The surface covered by this antibody Fv lay across several helices of a helix-turn-helix transcriptional regulator from Hyphomicrobiales, and took in parts of the loops between them. It combined a small nonpolar patch of leucine and alanine with charged side chains, notably two arginines and a glutamate. All structures and binding outcomes described here were computed, and none was measured experimentally.

Target sequence: MDIRQVIGANARALRLARGLTQAQVATRLGVDRAHVSALEQGQRNPTAISLAQIAAALEATVSDLVDEQSEHTIATRTTVPSSDSEK

Starting design: VH: QVQLVQSGAEVKKPGASVKVSCKGSGYTFTDYFLHWVRQAPGQRLEWIGEILPKINATKYNQKFKGRVTLTVDISASTAYMELSSLRSEDTAVYYCARTLQDSPGGDVFIWGQGTLVTVSS VL: DVVMTQSPLSLPVTPGEPASISCRSSQSLLYSDGITALNWYLQKPGQSPQLLIYGGSNRASGVPDRFSGSGSGTDFTLKISRVEAEDVGVYYCMQTYQFPYTFGQGTKVEIK

Folding the sequences together gives this model.
């Protein structure tokens, strides 16, 4: 699986579980909401420093973001379009 | 509606292990962090750790370094906290807690009923 | 670790009168998105904790409006405008800003 897809799916799962909107995560990161949406869709390739910042915004670890063996849902997460209507 | 039902009280000897279960119902089990907190007699509440079942993400209070393991059985909608190498100071009520269903951001808890674990020689 | 300090630790009250509980954190609990990571719980005798206030000032569903939370970054207050007999128990503040999550010592509210 593309690591960008893994990071995107895990970031989305963490965001929703923390009860955060994409706009709130964007504010924490100092980016616009579209950046967070693209990240969650696997359309961004964050640097190591950016991964640490993303993990902090989600109250998680870099390990949580890059774990390729999420038992649940790797295949199902790759088809979900981003939207503020989700939060 | 949302319910967290924990396993019954346990009596253990020092050096043993205990595994407390927490069954969640009334919600999508995998979508929410589940936390563990304990309260020893006369002591403040103490956070043990968290798990997000969907991605198996865990975080532990370093105070319990290497003695606590959080797991889930998704098919049973049940989380487990295992604490090993028990000491008398581990005597406490152990709670599982879930984040609030429509949380406005941040971890806000709905608590299970608690499980008394007594460690006595 | 973030240290949470409550005062008073014991608060005998007369029903119908106000009560005020202070909680201080050793560092700011305010996220840049405006979320304050401070919650208040009540543990009634023989029960598990129940949520009263989240985000510093928001009442949880079903919590009477005699309870209110306020505060800034490090100093937080829970107020009960008129204490009722059912309000007895131990009140805890909790921070969820930084791992490990930590609680105050508790404030035992009891009827005089």
């Amino acid at each position: 699986m593309d690591i960008r897809q893994v990071i995107g799916a895990n970031a989305r799962a963490l965001r929703l579980a923390r009860g955060l909107t994409q706009a709130q995560v964007a504010t924490r990161l100092g980016v616009d909401r579209a950046h967070v949406s693209a990240l969650e869709q696997g359309q961004r390739n964050p640097t190591a420093i950016s991964l640490a910042q993303i993990a902090a915004a989600l109250e998680a670890t870099v390990s949580d973001l890059v774990d390729e063996q999420s038992e649940h849902t790797i295949a199902t997460r790759t088809t979900v379009p981003s939207s503020d209507s989700e939060k | 509606q949302v319910q967290l039902v924990q396993s019954g009280a346990e009596v253990k000897k020092p050096g043993a292990s205990v595994k407390v279960s927490c069954k969640g119902s009334g919600y999508t089990f995998t979508d929410y962090f589940l936390h563990w907190v304990r309260q020893a007699p006369g002591q403040r509440l103490e956070w043990i750790g968290e798990i997000l079942p969907k991605i198996n993400a865990t975080k532990y209070n370093q105070k319990f370094k290497g003695r606590v393991t959080l797991t889930v059985d998704i098919s049973a909608s049940t989380a487990y906290m295992e604490l090993s190498s028990l000491r008398s100071e581990d005597t406490a009520v152990y709670y599982c807690a879930r984040t609030l269903q429509d949380s406005p951001g941040g971890d806000v808890f709905i608590w299970g009923q608690g499980t008394l674990v007594t460690v006595s020689s | 670790d973030v240290v949470m300090t409550q005062s008073p630790l014991s608060l005998p009250v007369t029903p119908g009168e106000p009560a005020s509980i202070s909680c201080r954190s050793s560092q700011s609990l305010l996220y840049s998105d405006g979320i304050t990571a401070l919650n208040w719980y009540l543990q009634k005798p023989g029960q598990s904790p129940q949520l009263l206030i989240y985000g510093g000032s928001n009442r949880a569903s079903g919590v009477p409006d005699r309870f209110s939370g306020s505060g800034s970054g490090t100093d937080f207050t829970l107020k009960i405008s008129r204490v009722e007999a059912e309000d007895v128990g131990v009140y805890y503040c909790m921070q969820t800003y930084q791992f490990p999550y930590t609680f105050g010592q508790g404030t035992k509210v009891e009827i005089k």

Numbering runs sequentially along each chain, without an antibody scheme. Binder residues are marked VH or VL, and unmarked residues belong to the target.

In the starting model, VH Phe33, VH Leu52 and VH Ile55 covered the helix bearing Asn10, Leu14 and Ala17, while VH Glu50 and VH Asp107 both formed salt bridges with Arg18. VL Asp33 paired with Arg28, and VL Tyr31, VL Phe99 and VL Tyr101 gathered around Glu59. A script chose the edits, and each trial was built on and compared with the baseline, the best design up to that point.

In trial 1, VH K59Y with VH P104H was predicted to weaken binding greatly. VH Lys59 had only grazed Thr61, and VH Pro104 had lightly touched Gly19 and Gln24. The variant could not be placed reliably on the target. Such slight contacts did not explain the loss, although either new ring may have been hard to accommodate.

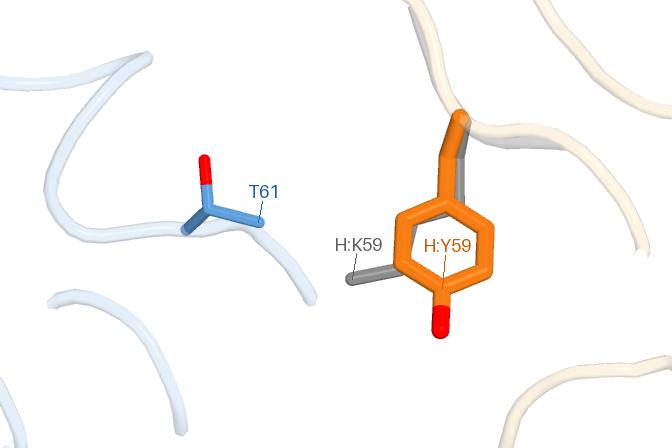
VH K59Y is overlaid on the earlier pose beside Thr61, with the old side chain gray, the new one orange and the target residue blue. These views use one predicted model apiece and draw its polar contacts as dashes; some don't hold up in repeat predictions, and the text doesn't count them.

In trial 2, predicted binding with VH F33M and VL D33H worsened sharply. VH Phe33 had rested against Leu14, Ala17 and Arg18, and VL Asp33 had lain along Gln24 and Thr27 while pairing with Arg28. No dependable pose emerged. Giving up a flat aromatic face and a complementary charge together was a plausible cause, but their shares could not be separated.

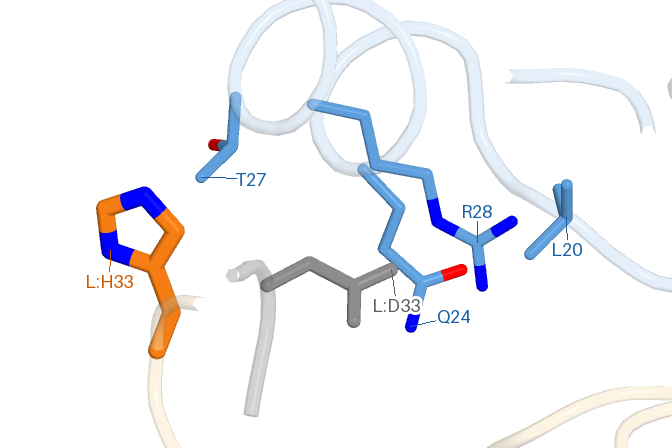
VL D33H is overlaid on the earlier pose with Leu20, Gln24, Thr27 and Arg28.

In the modelling of trial 3, VL I35S with VL T96Y appeared to compromise binding. VL Ile35 had brushed Leu20, Gln24 and Arg28, whereas serine reached only Arg28. Tyrosine at VL 96 met Glu59 as faintly as threonine had, and the pose shifted. Lost nonpolar cover at one site or added bulk at the other may have unsettled the fit.

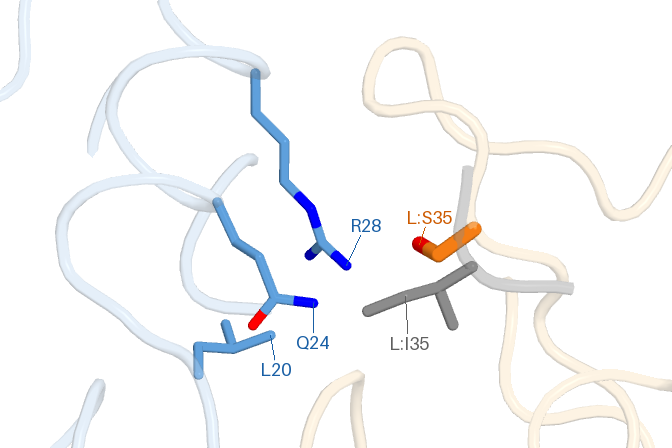
VL I35S is shown with Leu20, Gln24 and Arg28.

In trial 4, VH D107A improved predicted binding and entered the baseline. The aspartate had formed a salt bridge with Arg18, while alanine made no lasting target contact. The pose shifted, and VL Tyr101 lost its hydrogen bond to Glu59. These losses did not account for a gain. Since Arg18 already had a partner in VH Glu50, a second carboxylate may have cost more in desolvation and repulsion than it returned.

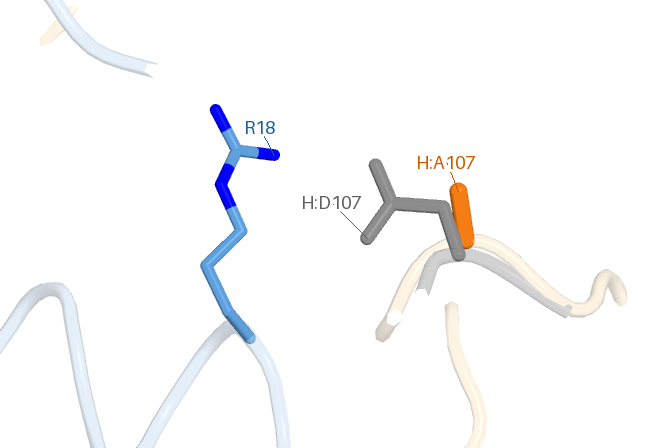
VH D107A is shown beside Arg18.

In trial 5, computed binding with VL I35F worsened. Phenylalanine kept a glancing contact with Arg28 but lost those with Leu20 and Gln24, and a new backbone hydrogen bond between VH Lys54 and Glu71 did not compensate. Serine had lost the same contacts, which suggested that the branched shape of isoleucine suited this edge better than either a small polar group or a large ring.

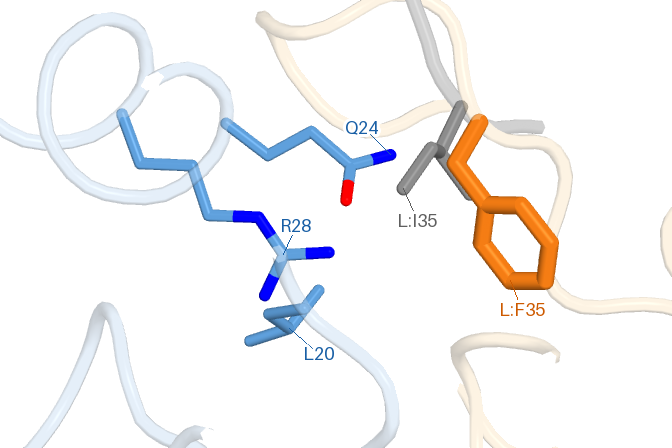
VL I35F is shown with Leu20, Gln24 and Arg28.

As modelled in trial 6, VH I55D with VL Y31E appeared to compromise binding severely. VH Ile55 had lain against Asn10 and Leu14, while VL Tyr31 had spanned Arg28 and Glu59 and hydrogen-bonded to the latter. The variant had no trustworthy placement. In the old pose, one new carboxylate would have faced a leucine and the other a glutamate, both probably poor matches.

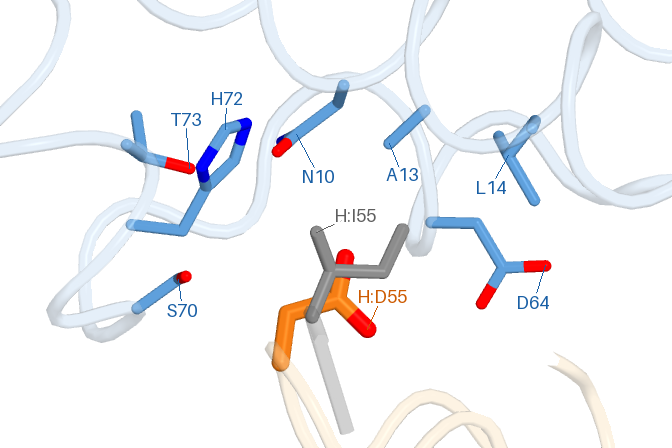
VH I55D is overlaid on the earlier pose among target residues including Asn10, Ala13, Leu14 and Asp64.

In trial 7, VH I55Q with VL Y31R greatly weakened predicted binding. The glutamine hydrogen-bonded to Asn10 but no longer covered Leu14. The arginine formed a salt bridge with Glu59 but also came close to the positive Arg28. As the pose shifted, VH Leu52 left Leu14 and VH Ala57 left Asp64. The new polar bonds apparently could not repay the lost packing and the charge repulsion.

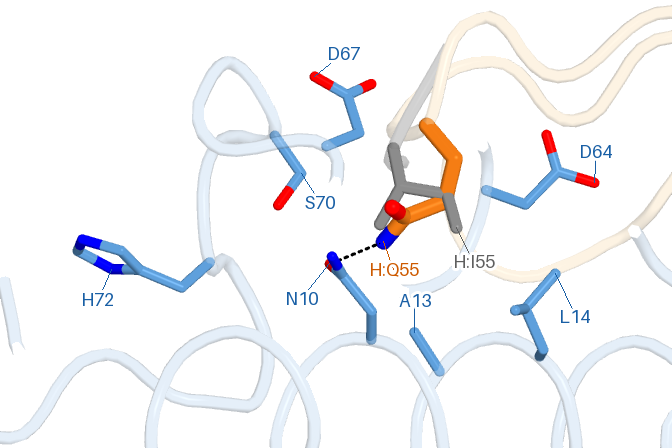
VH I55Q is shown among target residues including Asn10, Leu14 and Asp64.

In trial 8, predicted binding with VH T58K and VL D33Q fell steeply. VH Thr58 had merely skirted Asp64, whereas VL Asp33 had supplied the countercharge to Arg28, which a neutral amide cannot do. No reliable pose was found. The result echoed trial 2 and pointed toward a need for the aspartate, though a second edit clouded both comparisons.

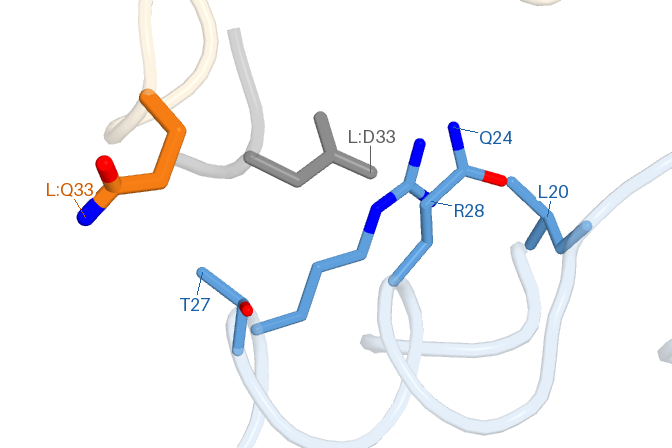
VL D33Q is overlaid on the earlier pose with Leu20, Gln24, Thr27 and Arg28.

By the calculation in trial 9, VH D102T with VH P104G appeared to boost binding, and both edits were carried forward. Neither old residue had held a steady target contact in the baseline, nor did the new threonine. VH Gly104, however, formed a backbone-to-backbone hydrogen bond with Arg18. Replacing proline with glycine frees the main chain and may have let CDR-H3 settle against the end of the helix, though removing the charge at VH 102 could also have helped.

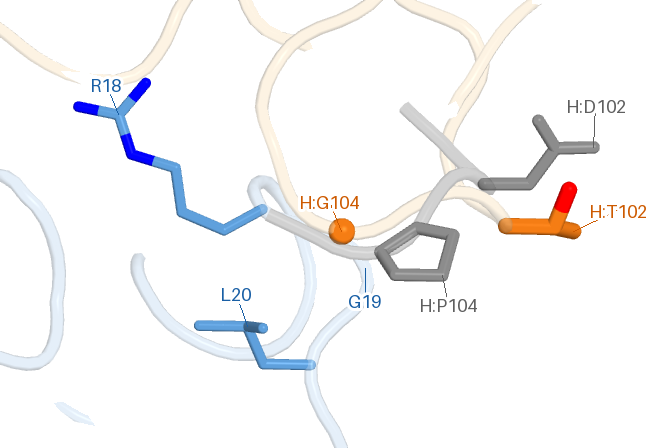
VH P104G and VH D102T are shown with Arg18, Gly19 and Leu20.

In trial 10, VH F33L with VH G104N was predicted to weaken binding greatly. Leucine still lay against Ala17 and Arg18, as phenylalanine had. Asparagine lost the backbone bond to Arg18, although the backbone of VH Ser103 gained a hydrogen bond to Gln24. The loop may have needed the flexibility of glycine, the helix may have preferred an aromatic face, or both.

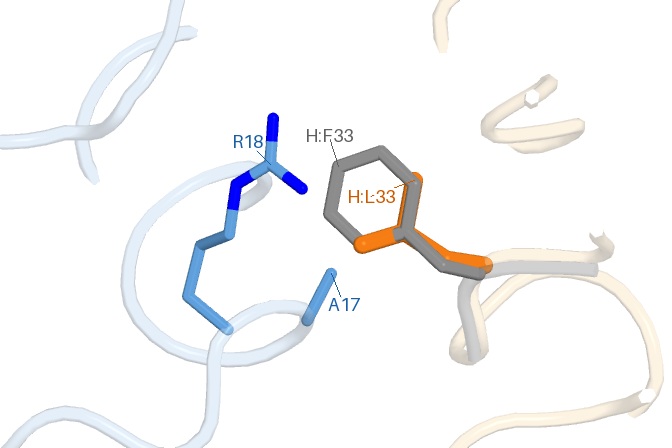
VH F33L is shown with Ala17 and Arg18, the old binder overlaid on the new pose.

In trial 11, predicted binding with VL F99W held about level, and the baseline kept phenylalanine. The larger ring preserved the contact with Glu59 and extended over Ala60 and Thr61. There seemed to be room for either aromatic residue, but covering more surface brought no clear benefit.

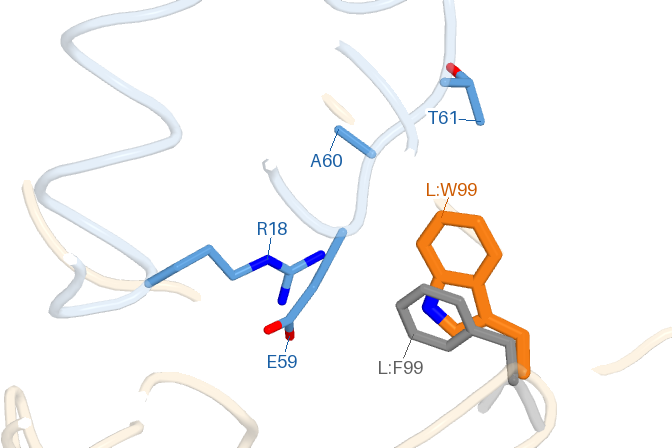
VL F99W is shown with Arg18, Glu59, Ala60 and Thr61.

In the modelling of trial 12, VH G105R appeared to compromise binding severely. Glycine had made only passing contact with Arg18 and Glu59, whereas arginine brought its positive charge close to Arg28. Repulsion was the likeliest explanation, perhaps compounded by added bulk and reduced backbone freedom.

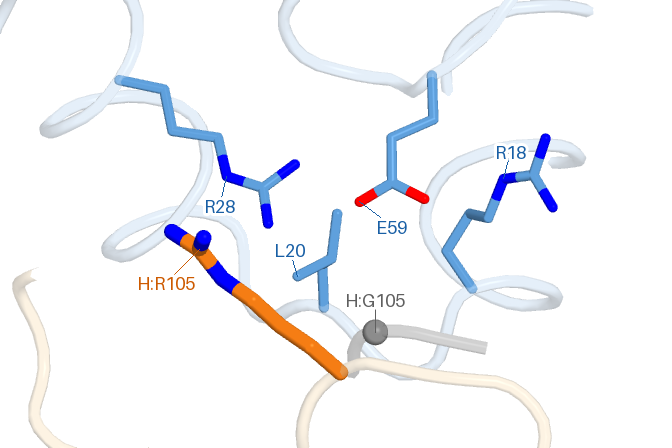
VH G105R is shown with Arg18, Leu20, Arg28 and Glu59.

In trial 13, VH E50Q with VH I55H sharply weakened computed binding. VH Glu50 had provided the remaining salt bridge to Arg18, and VH Ile55 had fitted against Asn10, Leu14 and Ser70. The variant's position on the target was uncertain. Neutralizing the arginine's partner and setting a polar ring beside Leu14 could each have contributed.

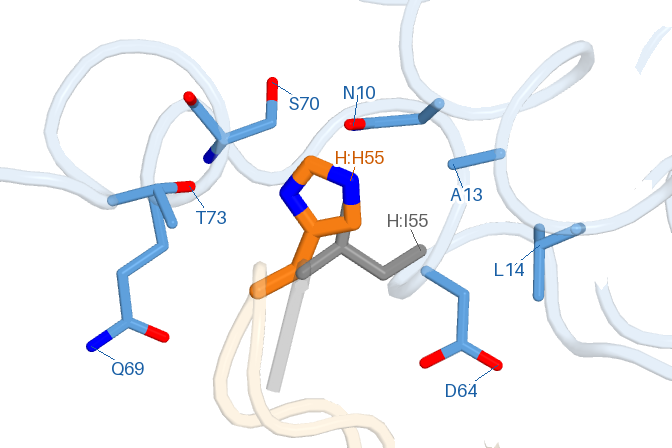
VH I55H is overlaid on the earlier pose among target residues including Asn10, Leu14 and Ser70.

In trial 14, predicted binding with VH E50D and VL T96H worsened. Aspartate kept the negative charge but, being one methylene shorter, only grazed Arg18 and formed no salt bridge. Histidine, like threonine, scarcely met Glu59. Elsewhere, VL Tyr31 lost its hydrogen bond to Glu59, while VH Lys59 settled against Thr61 and VL Phe99 against Ala60. Reach seemed to matter as well as charge at VH 50, although that edit was not tested alone.

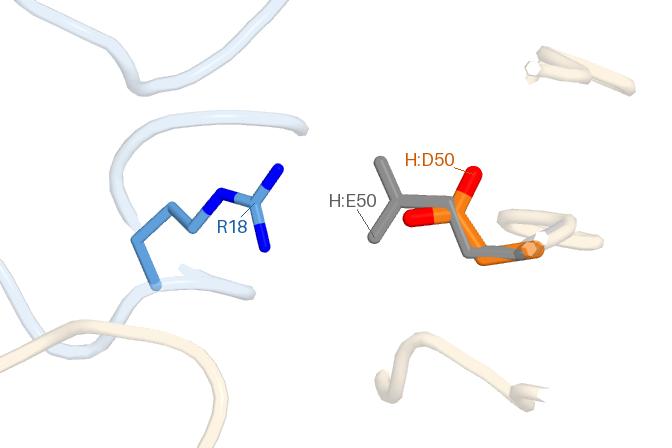
VH E50D is shown with Arg18, the old binder overlaid on the new pose.

As modelled in trial 15, VH T99S with VH T102E appeared to impair binding. Serine retained the faint contact that threonine had made with Ala17, and glutamate brushed Gly19 from a position that had lacked a steady partner. The contacts did not explain the decline, though the return of negative charge to CDR-H3 was one possible cause.

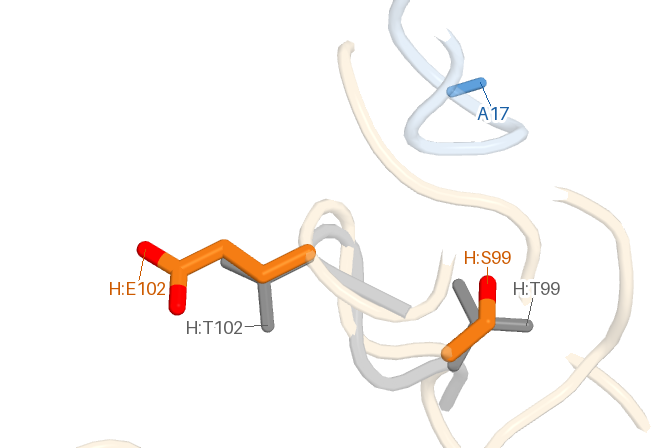
VH T99S and VH T102E are shown with Ala17.

In trial 16, computed binding with VH F33I and VL T96V worsened greatly. Isoleucine still rested on Ala17 and Arg18, and valine stayed at the fringe of Glu59, so no lost partner accounted for the result. Taken with the methionine and leucine variants, it suggested that VH 33 needed its ring, which can offer an arginine a flat face and a cation–π interaction. Each of those variants, however, carried a second edit.

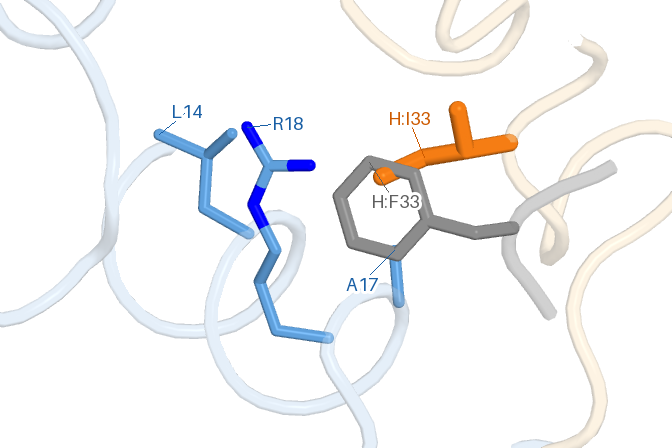
VH F33I is shown with Leu14, Ala17 and Arg18.

In trial 17, VH Q101N with VH F109E improved predicted binding, and both edits joined the baseline. VH Gln101 had hydrogen-bonded to the backbones of Leu16 and Gly19, whereas the shorter asparagine lay against Ala17 instead. Neither residue at VH 109 kept a steady hold on the target. The contacts offered no clear reason for the gain, which may have come from an effect of either edit on the shape of the loop.

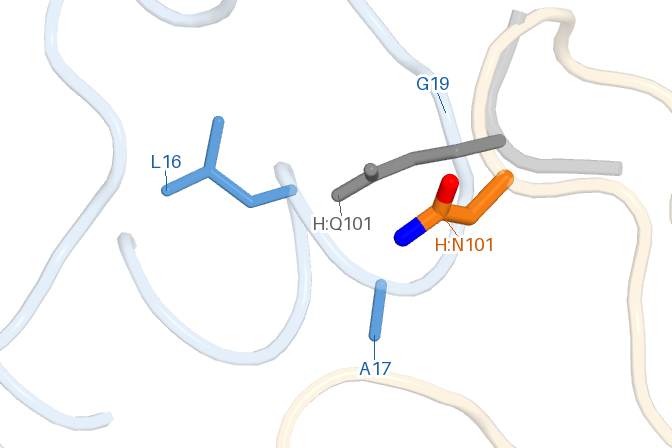
VH Q101N is shown with Leu16, Ala17 and Gly19.

The design from trial 17 was the best overall, with a confidently modelled interface and far better predicted binding than the start. It carried VH Q101N, D102T, P104G, D107A and F109E, all in CDR-H3.

Final design: VH: QVQLVQSGAEVKKPGASVKVSCKGSGYTFTDYFLHWVRQAPGQRLEWIGEILPKINATKYNQKFKGRVTLTVDISASTAYMELSSLRSEDTAVYYCARTLNTSGGGAVEIWGQGTLVTVSS VL: DVVMTQSPLSLPVTPGEPASISCRSSQSLLYSDGITALNWYLQKPGQSPQLLIYGGSNRASGVPDRFSGSGSGTDFTLKISRVEAEDVGVYYCMQTYQFPYTFGQGTKVEIK

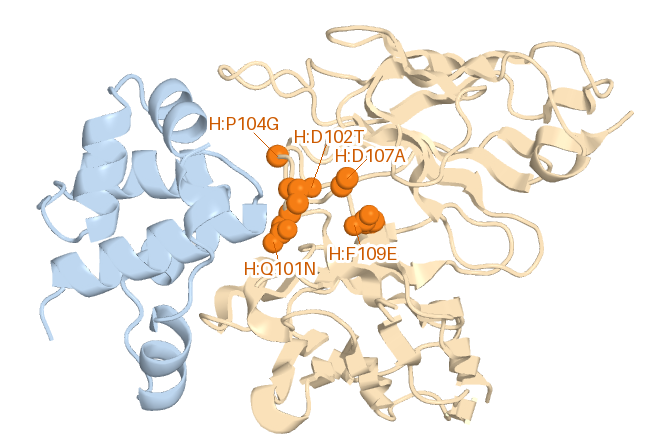
The whole final complex is shown with the target pale blue, the binder pale orange and the side chains that differ from the start as orange spheres.

Against this target, the predictions favored nonpolar cover for the helix bearing Leu14 and Ala17, with an aromatic ring at VH 33 and aliphatic side chains at VH 52 and VH 55. They also favored one acidic partner for each arginine: glutamate at VH 50, long enough to reach Arg18, and aspartate at VL 33 for Arg28. A neutral tyrosine at VL 31 suited the space between Arg28 and Glu59, isoleucine was preferred at VL 35, and either phenylalanine or tryptophan served at VL 99. Many of these preferences were inferred from paired edits, and VH 52 was never varied.

In CDR-H3, the predictions favored alanine at VH 107 and glycines at VH 104 and VH 105, with the backbone of VH Gly104 bonded to that of Gly19 in the final model. They disfavored positive charge near Arg28, polar replacements over Leu14 and a second acid on Arg18, and they did not reward extra contacts for their own sake.